A binder for this site has to cover exposed hydrophobic side chains while accommodating the polar groups scattered among them. Leucine, phenylalanine and tyrosine lie beside asparagine, glutamine and open stretches of backbone, and burying a polar group without a partner costs energy. The target is a DUF2115 domain-containing protein from Eubacterium.

Target sequence: MTKYDLVLQLQEEAEMFDLEVLMQQREEVQKVRFRPGTLAHQTMLNTIYNVTALISLKTAVLDDGSAKSVSEKRLYAFKGLIDQYLEDYALGGALQKSMIRLACTYLAFIEEKPLHPVGSHFDGQFLEQQFDQYYCPQKAKELGNPDALCHFCSAQCKETLETGARAAAKNCTGV

Starting design, a 71-residue minibinder: KFENLTEEEYEKVKRIFEKNKEIFYRMPGIDFDSIVGFFGKALGLDPNDPKDRKKMEDIRELLIELMEEDQ

The two are predicted to dock like this:
Amino acid sequence: MTKYDLVLQLQEEAEMFDLEVLMQQREEVQKVRFRPGTLAHQTMLNTIYNVTALISLKTAVLDDGSAKSVSEKRLYAFKGLIDQYLEDYALGGALQKSMIRLACTYLAFIEEKPLHPVGSHFDGQFLEQQFDQYYCPQKAKELGNPDALCHFCSAQCKETLETGARAAAKNCTGV
Amino acid sequence: KFENLTEEEYEKVKRIFEKNKEIFYRMPGIDFDSIVGFFGKALGLDPNDPKDRKKMEDIRELLIELMEEDQ
Repeated sequence: MTKYDLVLQLQEEAEMFDLEVLMQQREEVQKVRFRPGTLAHQTMLNTIYNVTALISLKTAVLDDGSAKSVSEKRLYAFKGLIDQYLEDYALGGALQKSMIRLACTYLAFIEEKPLHPVGSHFDGQFLEQQFDQYYCPQKAKELGNPDALCHFCSAQCKETLETGARAAAKNCTGV
Repeated sequence: KFENLTEEEYEKVKRIFEKNKEIFYRMPGIDFDSIVGFFGKALGLDPNDPKDRKKMEDIRELLIELMEEDQ
């Protein structure tokens, strides 16, 4: 399937979400302030990031020339993995689970952006952006778990910022 | 404060939070409503029951406190 086909499918699934309500939700969350490095701050960043991804999905306009392929095998594996993850942790109701699924799918397969926002905190380090690349301090630790969503995350392992040759030799297999 | 939670429910939320908090840092897409829902299910609450929705409001407030203190 193409990115165009996937966006249309995701937009149909996103019809249950009202664009104006999403914009209002984002505005309300942005009024709250938490200290960087706390779980509260991380959760706030994740909330804004998910809502922003869903707004971007619902307003996406793709060129007819957007014929780039999406691996259906990887997409199916990702959907199975995130659905199990959401079921295991009973995250919100069906509506909230659908929001997270749509946002993460859009980020991973359409925008090719990290599953966590820039500024996400992991053990005293932060997910960061250098030009058009993203570097996650947690990814290398997670890749030993076959069930980790990090296998589908577009962020690179932060170790790749050391030196080009040595960083390239790191065992980081993110897509 | 937390008037809709029994002492047992309050302590259970704290215990479950300490057990699971590292997952909340690492799990992509986790937001406030997701975390509240996790605890609602863990306590066997029905989101369609008005009494249980009031409990979930107290849980949200308690979780924000716990998440602000955790670093």

All structures and effects on binding described here are computed predictions, with no laboratory measurement behind them.

The binder meets the target with three helices and the loop joining the first two. Helices 1 and 3 gather around target L39, the loop runs past target Y85, N50 and T47, and helix 2 reaches target Q96. Each mutant is built on, and compared with, the best design so far, called the incumbent.

## Mutant 1: D31H

Binder D31, in the loop, rests against target T47 and hydrogen-bonds to target Q96. Histidine here is predicted to weaken binding greatly, and the starting design stays. The mutant cannot be placed reliably on the target, so its contacts are unknown; the ring may be too bulky.

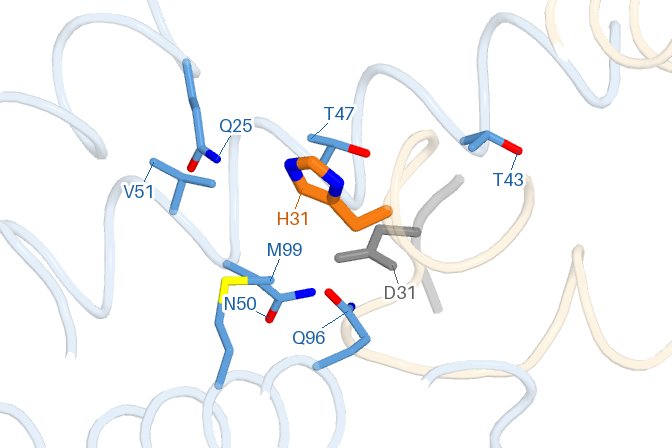
D31H near target T47, N50 and Q96, with the old side chain gray, the new one orange and target residues blue. Only one of the repeated predictions is pictured each time, with dashes for its possible hydrogen bonds; the text goes by what most predictions agree on, which may be fewer bonds.

## Mutant 2: D31T

The same aspartate, with its contacts to target T47 and Q96, becomes threonine. Predicted affinity rises, making this the incumbent. T31 keeps target T47 and adds M99, while the hydrogen bond to target N50 passes from the backbone of binder G29 to that of I30. A small, neutral side chain with a methyl group probably suits this partly nonpolar spot better than a carboxylate.

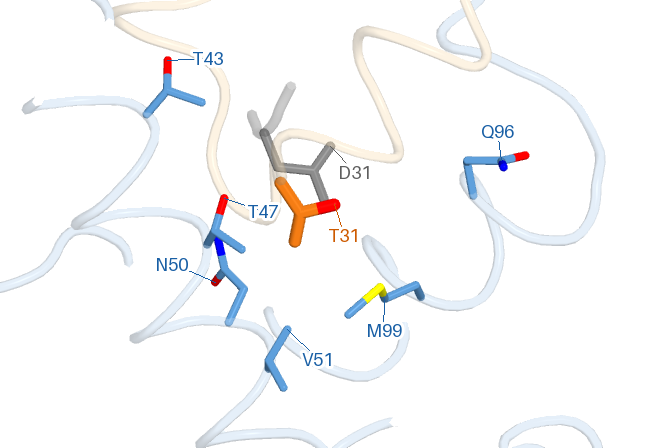
D31T among target T47, Q96 and M99.

## Mutant 3: G29M/M67L

Binder G29, in the loop, only grazes target N50, I100, C104 and L115. Binder M67, in helix 3, lies against target L39, A40 and T43 and shares a backbone hydrogen bond with A40. The pair brings a large predicted loss and is discarded. No dependable complex emerges. The loop may lack room for methionine, but either edit could be responsible.

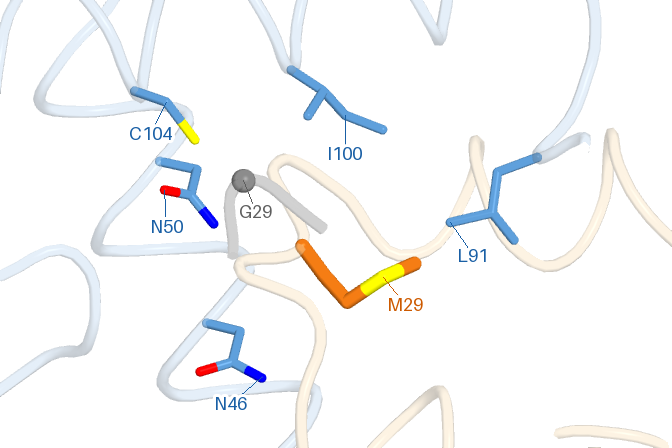
G29M overlaid on the earlier design's pose, near target N50, I100 and C104.

## Mutant 4: M67Q/E68Y

In helix 3, binder M67 covers target L39, A40 and T43, and binder E68 leans on target F34. Predicted affinity falls sharply, so the incumbent stands. Q67 hydrogen-bonds to the backbone of target A40 but gives up L39 and T43, and Y68 scarcely reaches target F34. Lost nonpolar contact is a plausible cause, although the edits are not separated.

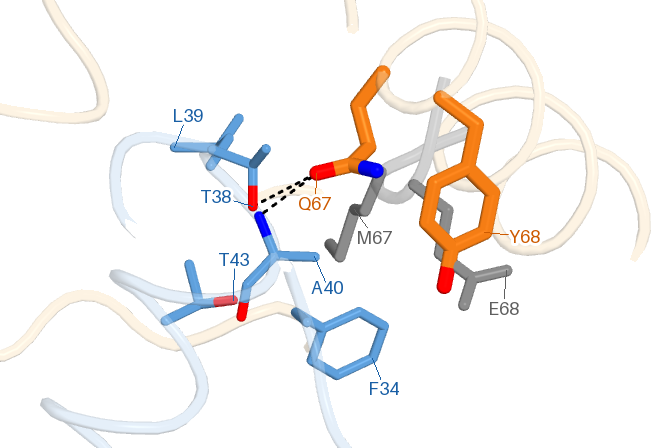
M67Q/E68Y beside target F34, L39, A40 and T43.

## Mutant 5: T31F/K41Y

Binder T31 touches target T47 and M99; binder K41, in helix 2, sits near the like charge of target K97. These edits are predicted to impair binding severely, and neither is kept. F31 reaches target N50, V51, L54, M99 and I100, while Y41 brushes target A90. The broader contacts do not explain the result, though it agrees with a preference for something small at position 31.

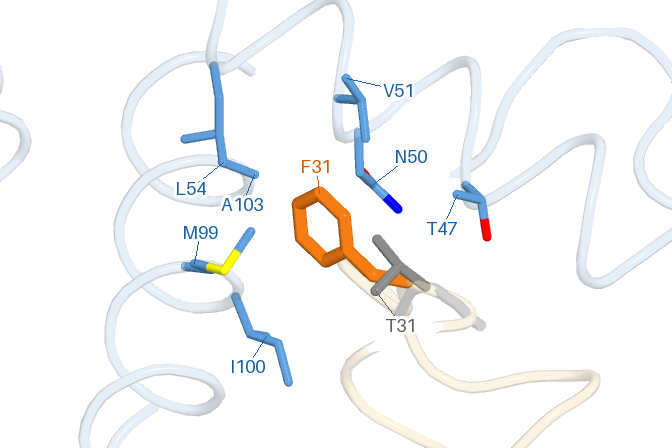
T31F among target N50, V51, L54, M99 and I100.

## Mutant 6: F24I

Binder F24, in helix 1, presses against target L39. Isoleucine is predicted to weaken binding, so phenylalanine stays. I24 loses that contact and only skims target T43, suggesting that the shorter, branched side chain cannot span the gap.

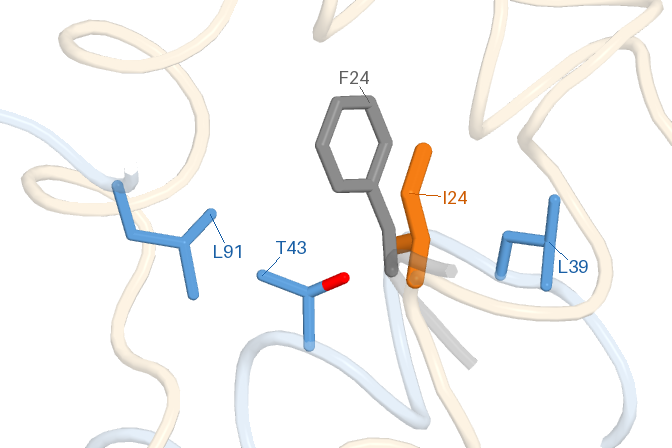
F24I with target L39, T43 and L91.

## Mutant 7: F17W

Binder F17 also meets target L39 from helix 1. Tryptophan gives a predicted loss and is dropped. W17 has no persistent target contact, and binder M67 loses both target L39 and its hydrogen bond to A40. The larger ring may unsettle this cluster, at a cost that new contacts elsewhere do not repay.

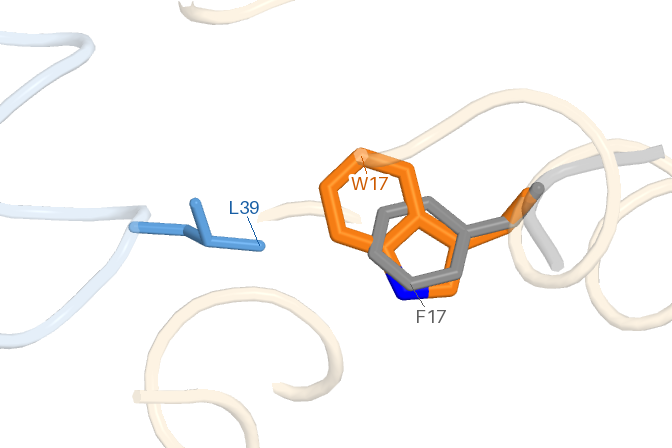
F17W beside target L39.

## Mutant 8: E68R/D70E

Binder E68 contacts target F34, and binder D70, in the tail, lightly touches target T38 and L39. A steep fall in predicted affinity leaves the incumbent in place. R68 still meets target F34 and E70 settles against target L39, but binder M67 loses its backbone hydrogen bond. The charge reversal may disturb the end of the helix, though D70E could contribute.

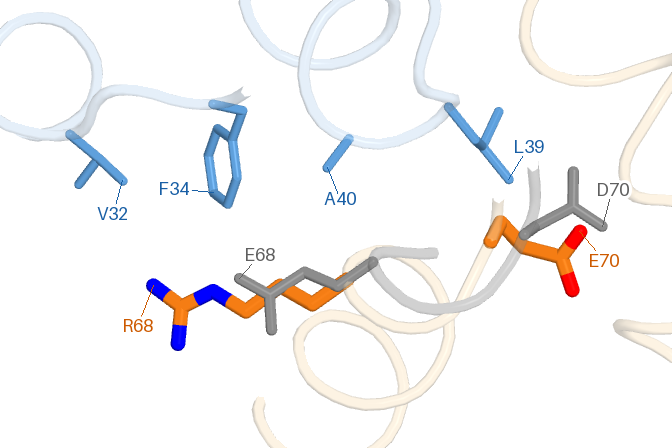
E68R/D70E near target F34, L39 and A40.

## Mutant 9: M67S

Binder M67, which spans target L39, A40 and T43, now changes alone. Serine is predicted to weaken binding greatly and is not retained. Of those target residues, S67 touches only L39, and the backbone hydrogen bond is gone. Methionine's long nonpolar side chain probably both fills this patch and holds the backbone in position.

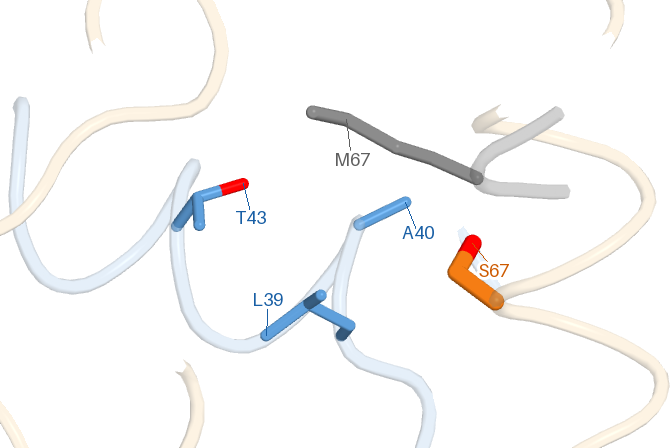
M67S facing target L39, A40 and T43.

## Mutant 10: R26K/G29P

Binder R26 forms a salt bridge with target E142 and a hydrogen bond from its backbone to target H116. Binder G29 just reaches target N50, I100, C104 and L115. The predicted loss is large, and the incumbent remains. The bound arrangement is too uncertain to interpret. Proline may forbid a loop shape that glycine allows, but the lysine's share is unknown.

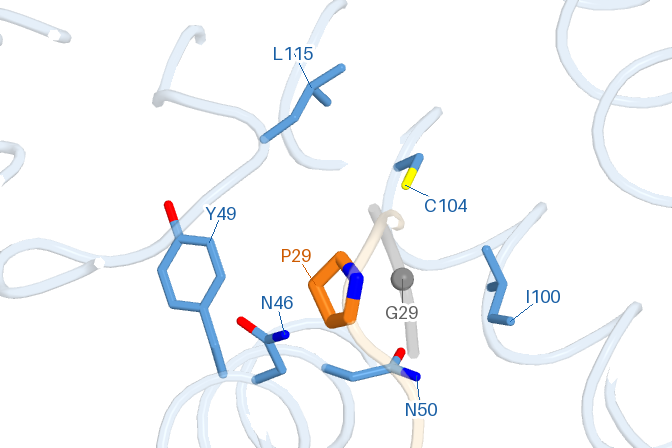
G29P near target N50, I100, C104 and L115.

## Mutant 11: F24L/I30D

Binder F24 lies on target L39; binder I30 touches target N46 and hydrogen-bonds through its backbone to target N50. Together the edits are predicted to impair binding badly, so both are dropped. L24 keeps its target contact, whereas D30 loses the hydrogen bond, and binder M27 and P28 lose target L91 and L115, respectively. A partly buried charge may disrupt the loop, although I30D is not tested alone.

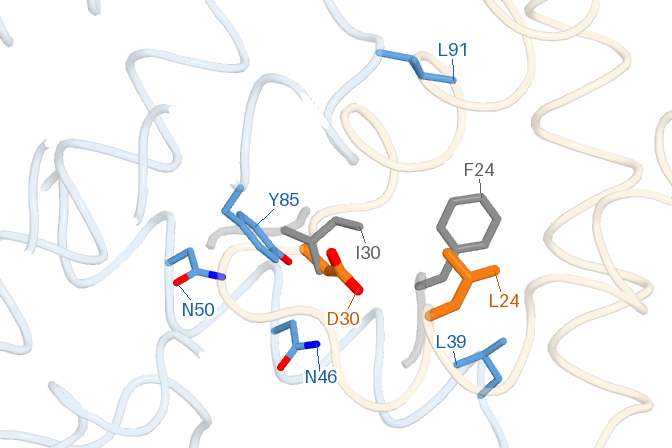
F24L/I30D with target L39, N46, N50 and L91.

## Mutant 12: E68K

Binder E68, resting on target F34, becomes lysine. Predicted affinity falls, and glutamate stays. K68 preserves the contact, but binder M67 loses its hydrogen bond to target A40, as it does in the mutant carrying R68. The repetition suggests that positive charge is unfavorable here.

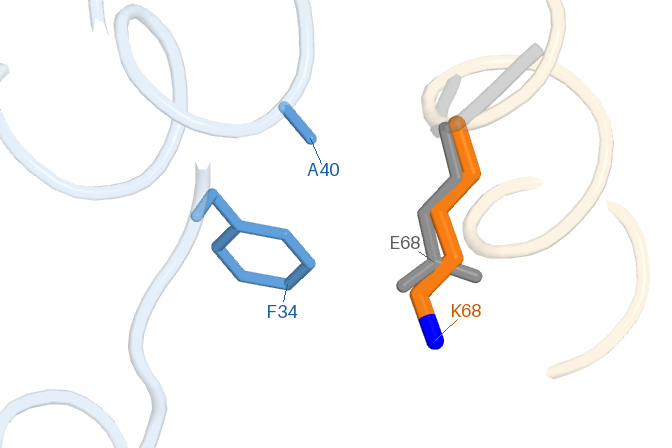
E68K beside target F34 and A40.

## Mutant 13: S34T/G37E

In helix 2, binder S34 contacts target Q96, and binder G37 hardly reaches target G92. The pair is predicted to improve binding and joins D31T in the incumbent. Both T34 and E37 rest against target Q96 and hydrogen-bond to it. Supplying partners for that amide is a likely benefit, with no way to divide the credit.

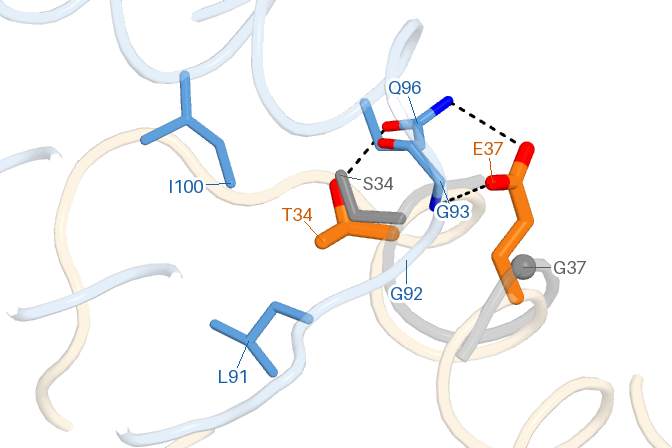
S34T/G37E near target G92, G93 and Q96.

## Mutant 14: E68M

Binder E68, still against target F34, becomes methionine. Predicted affinity is essentially unchanged, and the incumbent keeps glutamate. M68 makes the same contact, so the negative charge appears dispensable: the aliphatic part of either side chain seems sufficient for the ring.

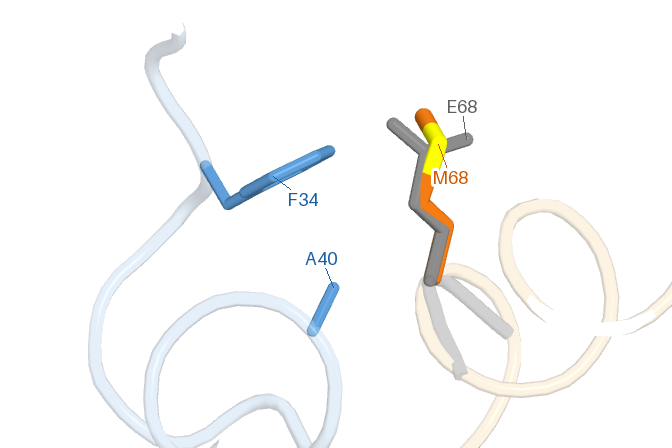
E68M beside target F34 and A40.

## Mutant 15: M27A/I30V

In the loop, binder M27 covers target Y85 and L91, and the backbone of binder I30 hydrogen-bonds to target N50. Shortening both produces a large predicted loss, and the mutant is set aside. A27 retains only target Y85, while V30 keeps the hydrogen bond and touches target L91. Trimming both may leave the loop underpacked, but these modest contact changes hardly explain so large an effect.

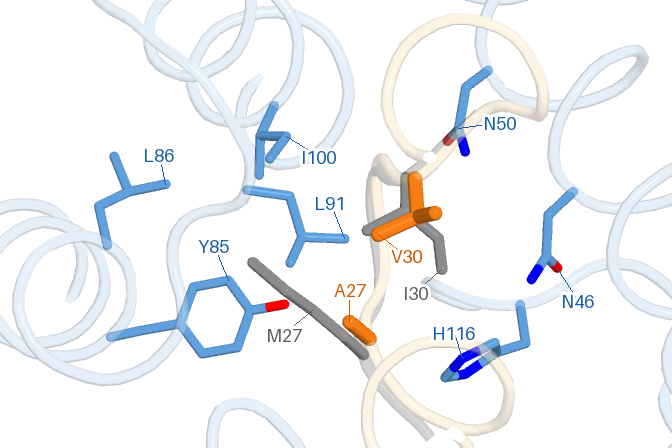
M27A/I30V among target N50, Y85 and L91.

## Mutant 16: M27A/K41R

Binder M27, on target Y85 and L91, again becomes alanine, now alongside an edit to binder K41, which grazes target G92. This combination is predicted to strengthen binding and becomes the incumbent. A27 keeps target Y85, and binder R41 and E37 both settle against target G92. Closer contact with that loop may offset the lost methionine packing. Alanine is evidently tolerated here, which implicates I30V, alone or combined with M27A, in the previous result.

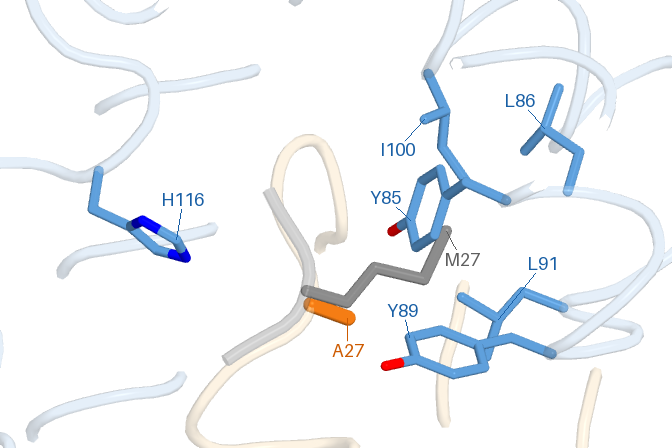
M27A near target Y85, Y89 and L91.

## Mutant 17: T31D/R41K

Binder T31, touching target T47, and binder R41, touching target G92, revert to their starting residues. Predicted affinity falls a long way, so neither reversion is kept. D31 still meets target T47, but the loop's backbone hydrogen bonds rearrange, and K41 makes only faint contact. Both edits may matter; the earlier D31T result suggests that aspartate bears some of the cost.

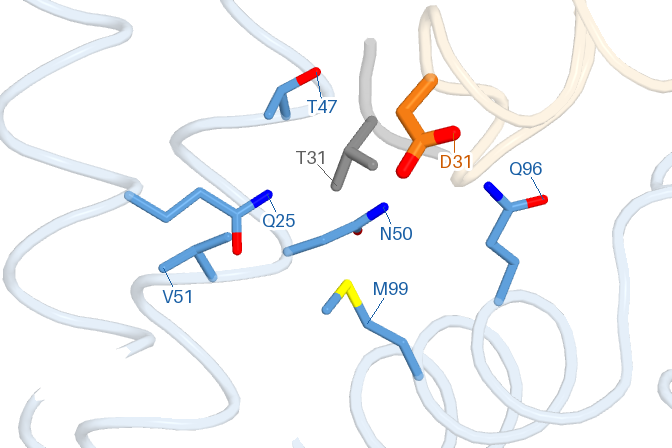
T31D among target T47, N50, Q96 and M99.

## Mutant 18: I23M/Y25R

In helix 1, binder I23 touches target Y89. Binder Y25 lies against target L39 and Q42 and hydrogen-bonds to the L39 backbone. The result is a predicted gain, and both edits are kept. M23 spans target Y89 and L91. R25 still touches target L39, and hydrogen-bonds to the backbone of target G37 and to both backbone and side chain of target H121. Methionine's reach and arginine's multiple donors could each help.

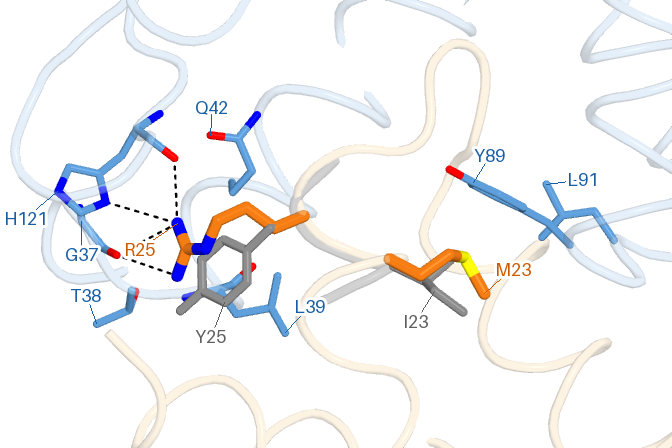
I23M/Y25R with target G37, L39, Y89, L91 and H121.

## What the target asks of a binder

The best design overall is mutant 18, which carries I23M/Y25R/M27A/D31T/S34T/G37E/K41R and is predicted to bind far better than the start, with a confidently modelled interface.

Final sequence: KFENLTEEEYEKVKRIFEKNKEMFRRAPGITFDTIVEFFGRALGLDPNDPKDRKKMEDIRELLIELMEEDQ

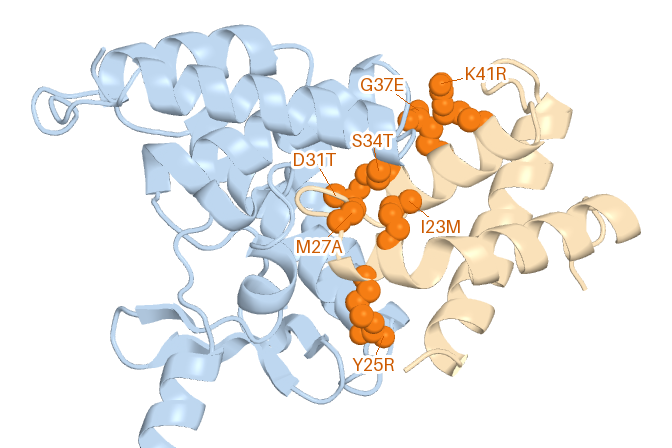
The final complex, with the target pale blue, the binder pale orange and side chains that differ from the start as orange spheres.

Around target L39, the predictions favor a fitted hydrophobic cluster of binder F17, F24 and M67, with M67 also hydrogen-bonding backbone to backbone. Tryptophan at 17, isoleucine at 24 and serine at 67 each lower predicted affinity. Against target F34, binder position 68 accepts glutamate or methionine, while positive charge is disfavored.

In the binder's loop, the clearest preference is for small, neutral T31 against target T47 and M99, over aspartate or a ring. The predictions also support keeping binder G29 and I30, although that evidence comes only from paired edits.

The remaining preferences likewise come in pairs: polar binder T34 and E37 toward target Q96, small A27 on target Y85 together with long R41 on target G92, and flexible, nonpolar M23 over target Y89 and L91 together with the donor R25 toward target G37 and H121. Overall, the predictions favor supplying such hydrogen-bond partners while avoiding changes of shape around target L39 and added bulk or charge at binder positions 29 to 31.